# A nanobody against a plant TFIIF alpha subunit

The starting design is a nanobody that sits with its CDR2 against the strands of its target and its CDR3 beside a neighbouring loop and helix, with framework residues completing the interface. The target sequence comes from the alpha subunit of transcription initiation factor IIF of a flowering plant. All structures and outcomes here are computed, not measured.

Target: MPPRGTQSSSRPGSTSGTPSSRAGSTSAAGPVTEEEIRAVLLQNAPVTTQDLVAKFKARLKSPEDKNAFAAILRRISKIQKTNGPNYVVLRDK

Starting nanobody: EVQLVESGGGLVQAGGSLRLFCAASGFTLGNSAVAWLRQAPGKRREWVALISPEGDINYADSVKDRFTISRDNAKNTVSLQMNSLKPEDTAIYFCARGLPGGKSLWGQGTQVTVSS

Backbone model:
């Protein structure tokens, strides 16, 4: 019977020593959400702006997606400027 | 075995002071970017302070002027001096070191309890 066209696997990549993490569905994921950004910034600290963007790069292809991402960051985080890379930290509430 | 170990936590009266230490074991901390974060019971973890590789320092507004982060490369540590402590500072305090690719190495935490 017909398969359902393109199959998006949602299995998360574990990485407890296996080299292959076939999270092909990451490129099919929708717009980056506020909750996803918060999770990264709480689980990975301190994070540079470059590394944060790189983590979501596959989902930031269009100017609209980039603008939406930036708007979320301005609302929930601030940039700590340094003489080297800039860092992103969550705002106090 | 590569790890960060926090120490210096404990019970203190409001208005008191504590100094926390974040010691690197199995590697040299050097000029790594290091942050302190804290998590109170039933609350989300929140950022407290950051020291960058270049020595730039930033604080959360809630601790600004009361807490001081510093680095001692000779002792392979980063510390957090906490003055004028308040009951709302009660939390488990974690240090974290930034790693390439936006990853982090975390300590297991040290408890700070401020009684009124």
């Amino acid at each position: 019977m017909p398969p359902r066209g393109t199959q998006s696997s949602s299995r998360p990549g574990s990485t407890s020593g296996t080299p292959s993490s076939r999270a092909g569905s990451t490129s099919a994921a929708g717009p980056v959400t506020e909750e996803e950004i918060r999770a990264v910034l709480l689980q990975n600290a301190p994070v540079t702006t470059q590394d944060l963007v790189a983590k979501f790069k596959a989902r930031l292809k269009s100017p609209e997606d980039k603008n939406a991402f930036a708007a979320i960051l301005r609302r929930i985080s601030k940039i700590q400027k340094t003489n080297g890379p800039n860092y992103v930290v969550l705002r106090d509430k | 075995e590569v790890q960060l170990v926090e120490s210096g936590g404990g019970l203190v009266q409001a208005g008191g002071s504590l100094r926390l230490f974040c010691a690197a074991s199995g590697f040299t901390l050097g000029n790594s970017a290091v942050a302190w974060l804290r998590q109170a019971p039933g609350k989300r973890r929140e950022w407290v302070a950051l020291i960058s590789p270049e020595g730039d320092i930033n604080y959360a507004d809630s601790v600004k002027d009361r807490f001081t982060i510093s680095r001692d490369n000779a002792k392979n540590t980063v510390s957090l001096q906490m003055n004028s402590l308040k009951p709302e500072d009660t939390a488990i305090y974690f240090c974290a070191r930034g790693l390439p690719g936006g990853k982090s190495l975390w300590g297991q935490g040290t408890q700070v309890t401020v009684s009124s």

Numbering runs sequentially along each chain, not by an antibody scheme. The binder's Leu50 lies against the target's Pro46, Gln80 and Tyr87, while its Asn58 hydrogen-bonds to Gln80. Its Ser104 and Trp106 bond to the backbone of the target's Ala45 and Gln43, respectively. Each variant mutates the binder and is compared with the running best, initially this design.

## The outer parts of CDR2 and CDR3

What happens on changing aspartate 56 to glutamate in CDR2? Predicted binding is about the same, and the running best stands. Asp56 touches the target's Thr82 and bonds to the Asn83 backbone. Glu56 instead bonds through its own backbone to the target's Gln80, which loses its bond to the binder's Asn58. The exchange may roughly cancel out.

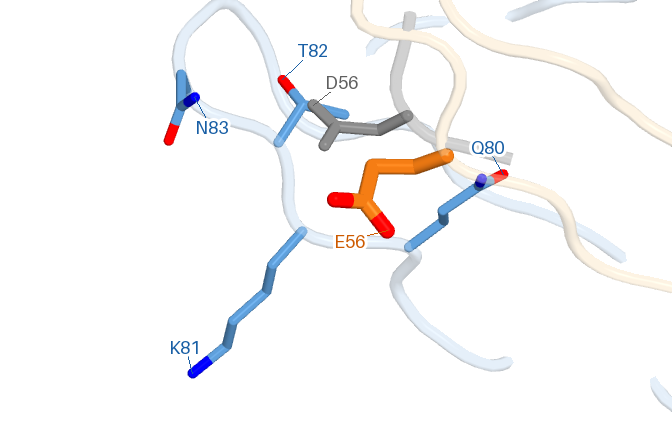
Aspartate 56 to glutamate near the target's Gln80, Thr82 and Asn83, with the old side chain gray, the new one orange and target residues blue. Each close-up shows one of several predicted models, with close polar atoms joined by dashes; the discussion ignores those that don't recur across predictions.

What about tyrosine 59 to arginine in CDR2, with glycine 101 to arginine in CDR3? The modelled interface improves, and both are carried forward. Old and new residues alike only graze the target, position 59 at Lys78 and position 101 at Asp51. The binder's framework, however, gains contacts: Leu37 meets the target's Leu42, and Arg44 forms a salt bridge with its Glu35. The benefit may be indirect, and neither mutation can be credited alone.

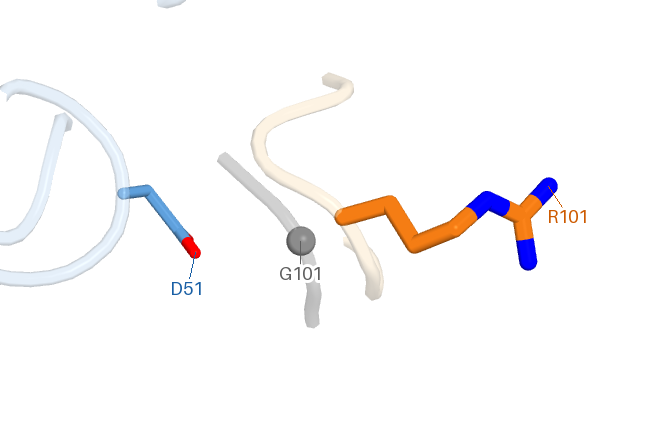
Glycine 101 to arginine near the target's Asp51, with the old binder laid onto the new pose.

How does leucine 105 to glutamate in CDR3 fare? It is predicted to bind worse and is dropped. Neither residue holds a steady target contact, but the binder's Arg44 loses its salt bridge to Glu35. Perhaps the new charge disturbs the binder's own arrangement.

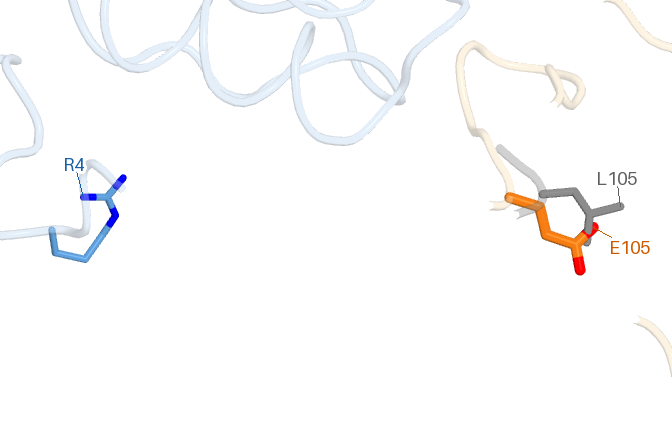
Leucine 105 to glutamate, shown with the target's Arg4.

## Around the target's strands

What follows from leucine 50 to methionine in CDR2, plus alanine 96 to methionine in CDR3? By the model, this variant is less likely to bind. Met50 keeps the target's Tyr87 but trades Val89 for Pro46, while Met96 presses against Asn44 and Ala45 where alanine made only faint contact. Hydrogen bonds to the target's Asn83 and Asp92 are lost, so the longer side chains may nudge the fit.

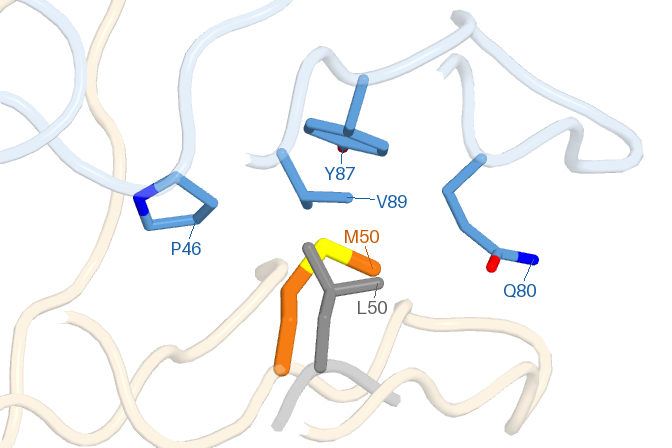
Leucine 50 to methionine among the target's Pro46, Gln80, Tyr87 and Val89.

And serine 52 to threonine in CDR2? This variant is predicted to bind better and becomes the running best. Serine only brushes the target's Thr82, whereas threonine rests against both Thr82 and Gln80. Its extra methyl group probably fills a small gap while keeping the hydroxyl.

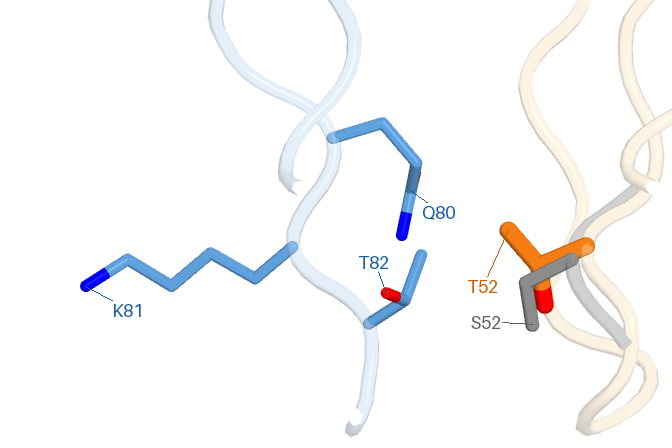
Serine 52 to threonine beside the target's Gln80, Lys81 and Thr82.

What comes of isoleucine 57 to tyrosine in CDR2, with glycine 102 to glutamate in CDR3? The modelled interface deteriorates sharply. Position 57 stays marginal to the target's Gln80. Gly102 makes backbone hydrogen bonds to the target's Asn44 and Asp51, which Glu102 loses. Glycine may allow a loop shape that glutamate cannot, and an acid could repel Asp51, though the mutations are not separated.

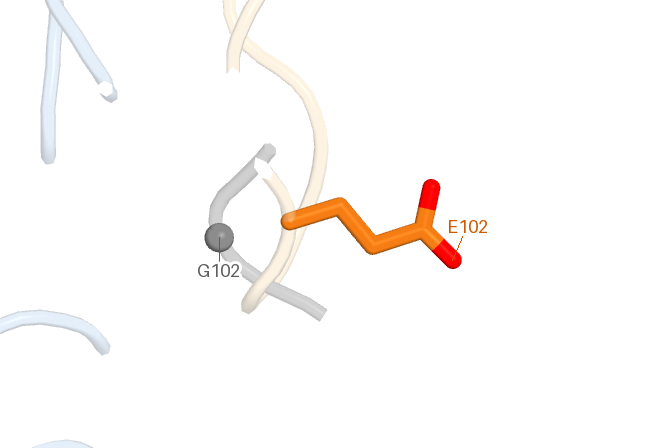
Glycine 102 to glutamate, with the old binder laid onto the new pose and no target residue near enough to draw.

How do leucine 50 to phenylalanine and asparagine 58 to aspartate, both in CDR2, turn out? The pair is predicted to bind far worse. Phe50 meets the same target residues as leucine. Asp58 replaces hydrogen bonds to the target's Lys78 and Gln80 with a salt bridge to Lys78. Losing the amide, which both donates and accepts hydrogen bonds, may matter, as may the ring's bulk.

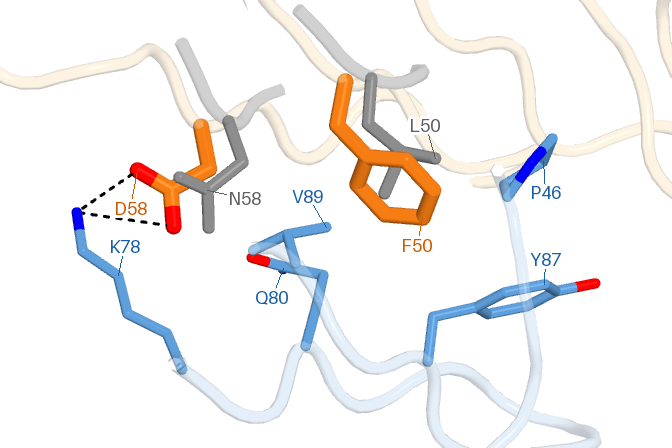
Leucine 50 to phenylalanine and asparagine 58 to aspartate, with the target's Pro46, Lys78, Gln80, Tyr87 and Val89.

What does aspartate 56 to glutamate do in the present running best? Predicted binding again hardly moves, and aspartate stays. Both acids merely skim the target's Gln80, so side-chain length seems to matter little here.

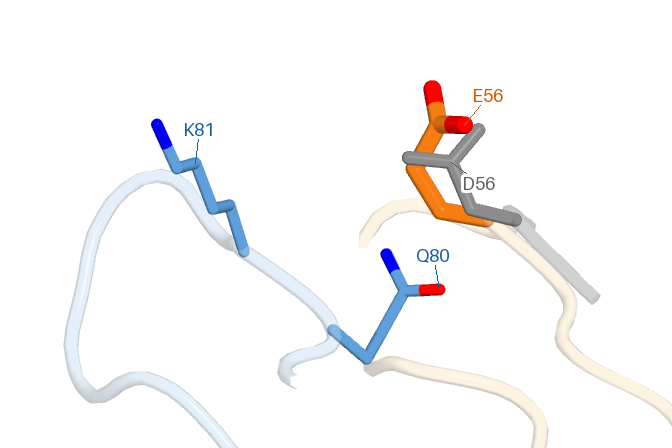
Aspartate 56 to glutamate near the target's Gln80 and Lys81.

## CDR3 and the target's Asp51 region

What about arginine 101 to histidine with serine 104 to glutamate, both in CDR3? The variant is far less likely to bind, by the model, which finds no reliable placement for it. Arg101 has little contact to lose, but Ser104 bonds to the backbone of the target's Asn44 and Ala45. Glutamate may not fit that close approach, though either mutation could be responsible.

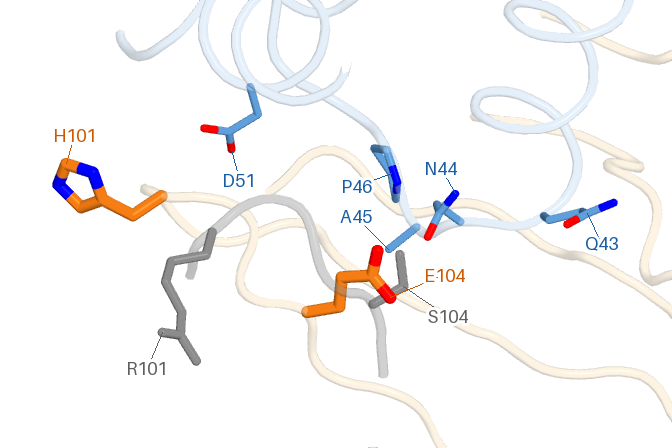
Serine 104 to glutamate and arginine 101 to histidine, with the target's Asn44, Ala45 and Asp51.

What results from glutamate 54 to glycine in CDR2 and glycine 98 to lysine in CDR3? The modelled interface improves, and both join the running best. Gly54 gives up glutamate's contacts with the target's Thr82 and Asn83. Lys98, where glycine scarcely reached the target's Pro46, lies along Pro46, Thr48 and Tyr87 and forms a salt bridge with Asp51. A long hydrocarbon stem with a positive tip plausibly suits this spot, although lysine is not tested alone.

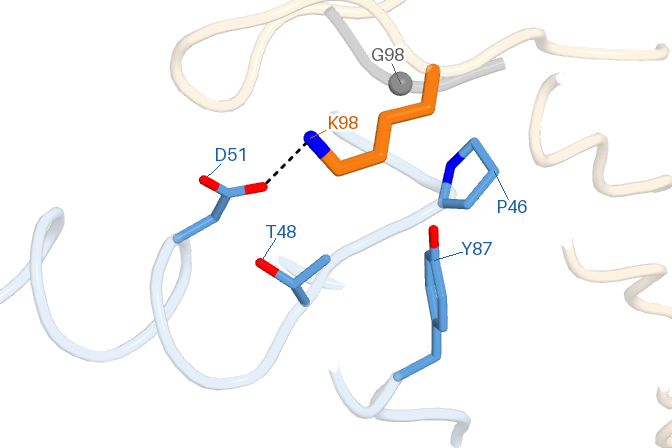
Glycine 98 to lysine against the target's Pro46, Thr48, Asp51 and Tyr87.

## Near the target's Pro46, Gln80 and Tyr87

How does CDR2 take isoleucine 57 to valine with asparagine 58 to isoleucine? Predicted binding is much worse. Val57 loses a faint touch on the target's Gln80, and Ile58 swaps the hydrogen bond to Gln80 for nonpolar contact with Pro46, Gln80 and Tyr87. The binder shifts, taking its Ala33 and Ala35 off Pro46, so the new contacts may come at the expense of the earlier fit.

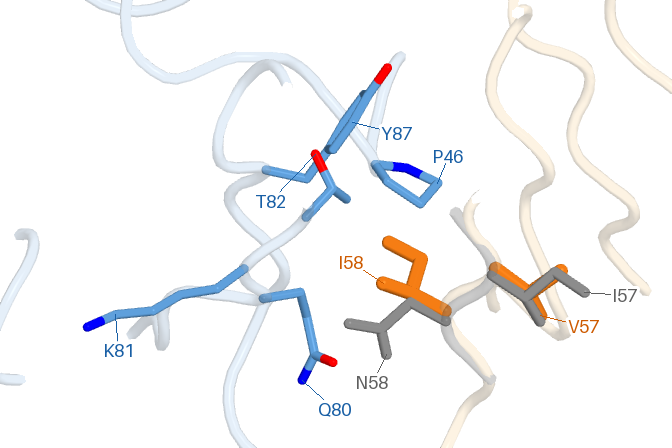
Asparagine 58 to isoleucine and isoleucine 57 to valine near the target's Pro46, Gln80 and Tyr87, with the old binder laid onto the new pose.

And threonine 52 to isoleucine? The modelled interface deteriorates. Ile52 keeps the target's Thr82 and Tyr87 and adds Gln80, but the binder's Leu50 and Asp56 lose their hold on Gln80. Threonine may be about as large as this space comfortably allows.

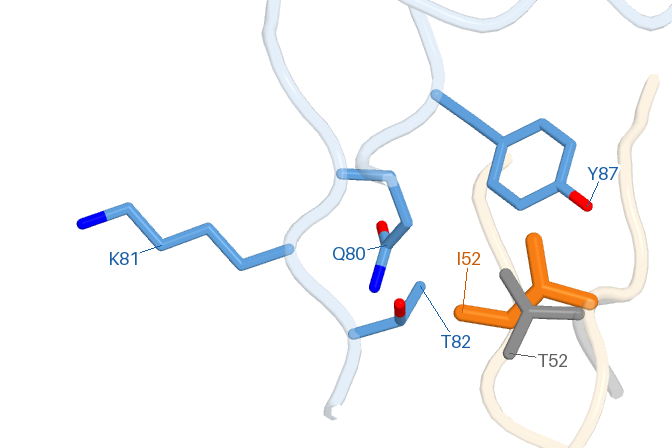
Threonine 52 to isoleucine beside the target's Gln80, Thr82 and Tyr87.

What of proline 53 to isoleucine in CDR2? This variant is predicted to bind far worse, and its position on the target is uncertain. Pro53 rests against the target's Tyr87, and its rigid ring probably also shapes the loop, which isoleucine's hydrophobicity would not replace.

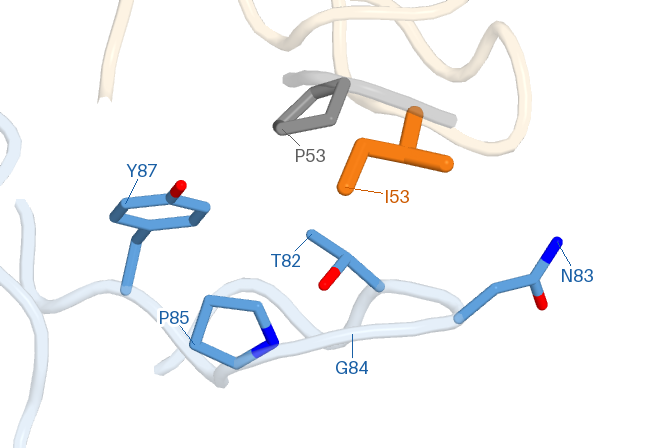
Proline 53 to isoleucine near the target's Thr82, Asn83, Pro85 and Tyr87.

What happens with alanine 33 to asparagine in CDR1 and serine 104 to threonine in CDR3? Binding becomes much less likely, by the model, and no dependable arrangement emerges. Ala33 nestles against the target's Pro46 and Tyr87, and Ser104 bonds to its loop backbone. Both mutations add bulk where room may be scarce, and their effects cannot be told apart.

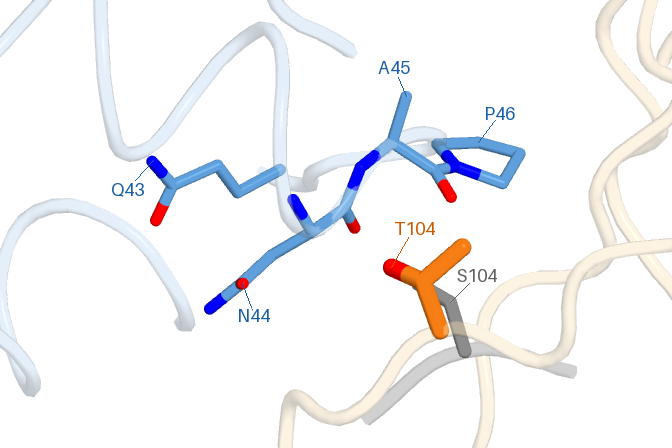
Serine 104 to threonine by the target's Asn44, Ala45 and Pro46, with the variant laid onto the earlier design's pose.

How about threonine 52 to proline, with lysine 103 to glycine in CDR3? The modelled interface deteriorates greatly. Pro52 still meets the target's Thr82 and Tyr87, and neither residue at 103 has a steady partner. The binder's Gly102 loses its backbone bond to Asn44. Altered loop flexibility is a possible cause, but the contacts do not explain so large a drop.

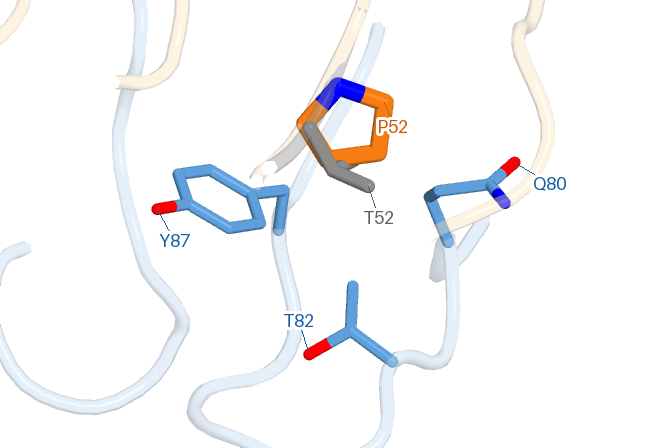
Threonine 52 to proline beside the target's Gln80, Thr82 and Tyr87.

What follows from asparagine 58 to phenylalanine and arginine 59 to tyrosine? The variant is predicted to bind worse. Phe58 lies against the target's Gln80 and Thr82 without asparagine's hydrogen bond, and Tyr59 loses a slight touch on Lys78. The binder's Leu50 leaves Gln80 and Val89, suggesting that the ring at 58 disturbs its neighbours, though the reversal at 59 may contribute.

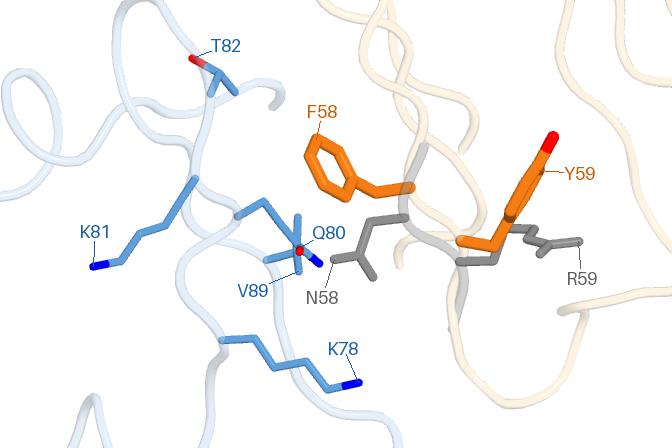
Asparagine 58 to phenylalanine and arginine 59 to tyrosine, with the target's Lys78, Gln80, Thr82 and Val89.

## The whole interface

The overall best carries Thr52, Gly54, Arg59, Lys98 and Arg101. It is predicted to bind far better than the start, with a confidently modelled interface.

Final nanobody: EVQLVESGGGLVQAGGSLRLFCAASGFTLGNSAVAWLRQAPGKRREWVALITPGGDINRADSVKDRFTISRDNAKNTVSLQMNSLKPEDTAIYFCARKLPRGKSLWGQGTQVTVSS

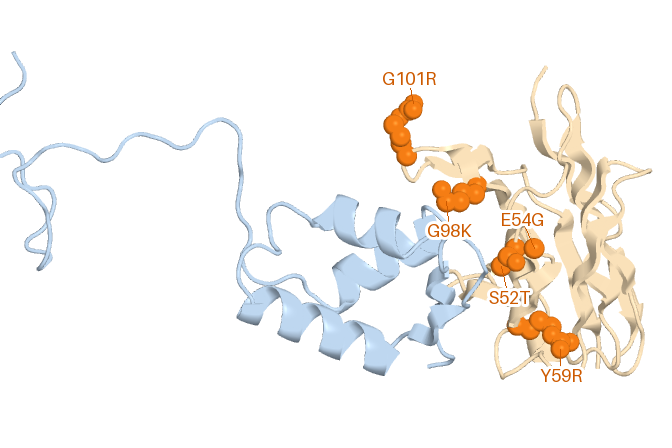
The final complex, with the target pale blue, the binder pale orange and side chains that differ from the start as orange spheres.

What does this target want from a binder? The predictions favor compact nonpolar side chains over its Pro46, Tyr87 and Val89, supplied by the binder's Ala33, Ala35, Leu50 and Pro53, with threonine at 52 beside the target's Thr82. They favor positive partners for the target's Asp51 and Glu35, here Lys98 and Arg44. They also favor keeping the binder's Asn58 as an amide partner for Gln80, and its small Gly102 and Ser104 against the target's Asn44–Ala45 loop, although the evidence for these comes from paired mutations.

Binder position 56 accepts either acid. The predictions argue against replacing Pro53, putting isoleucine at 52, or adding glutamate at 105, and more tentatively against acids at 102 and 104 or extra bulk at 33, 50 and 58.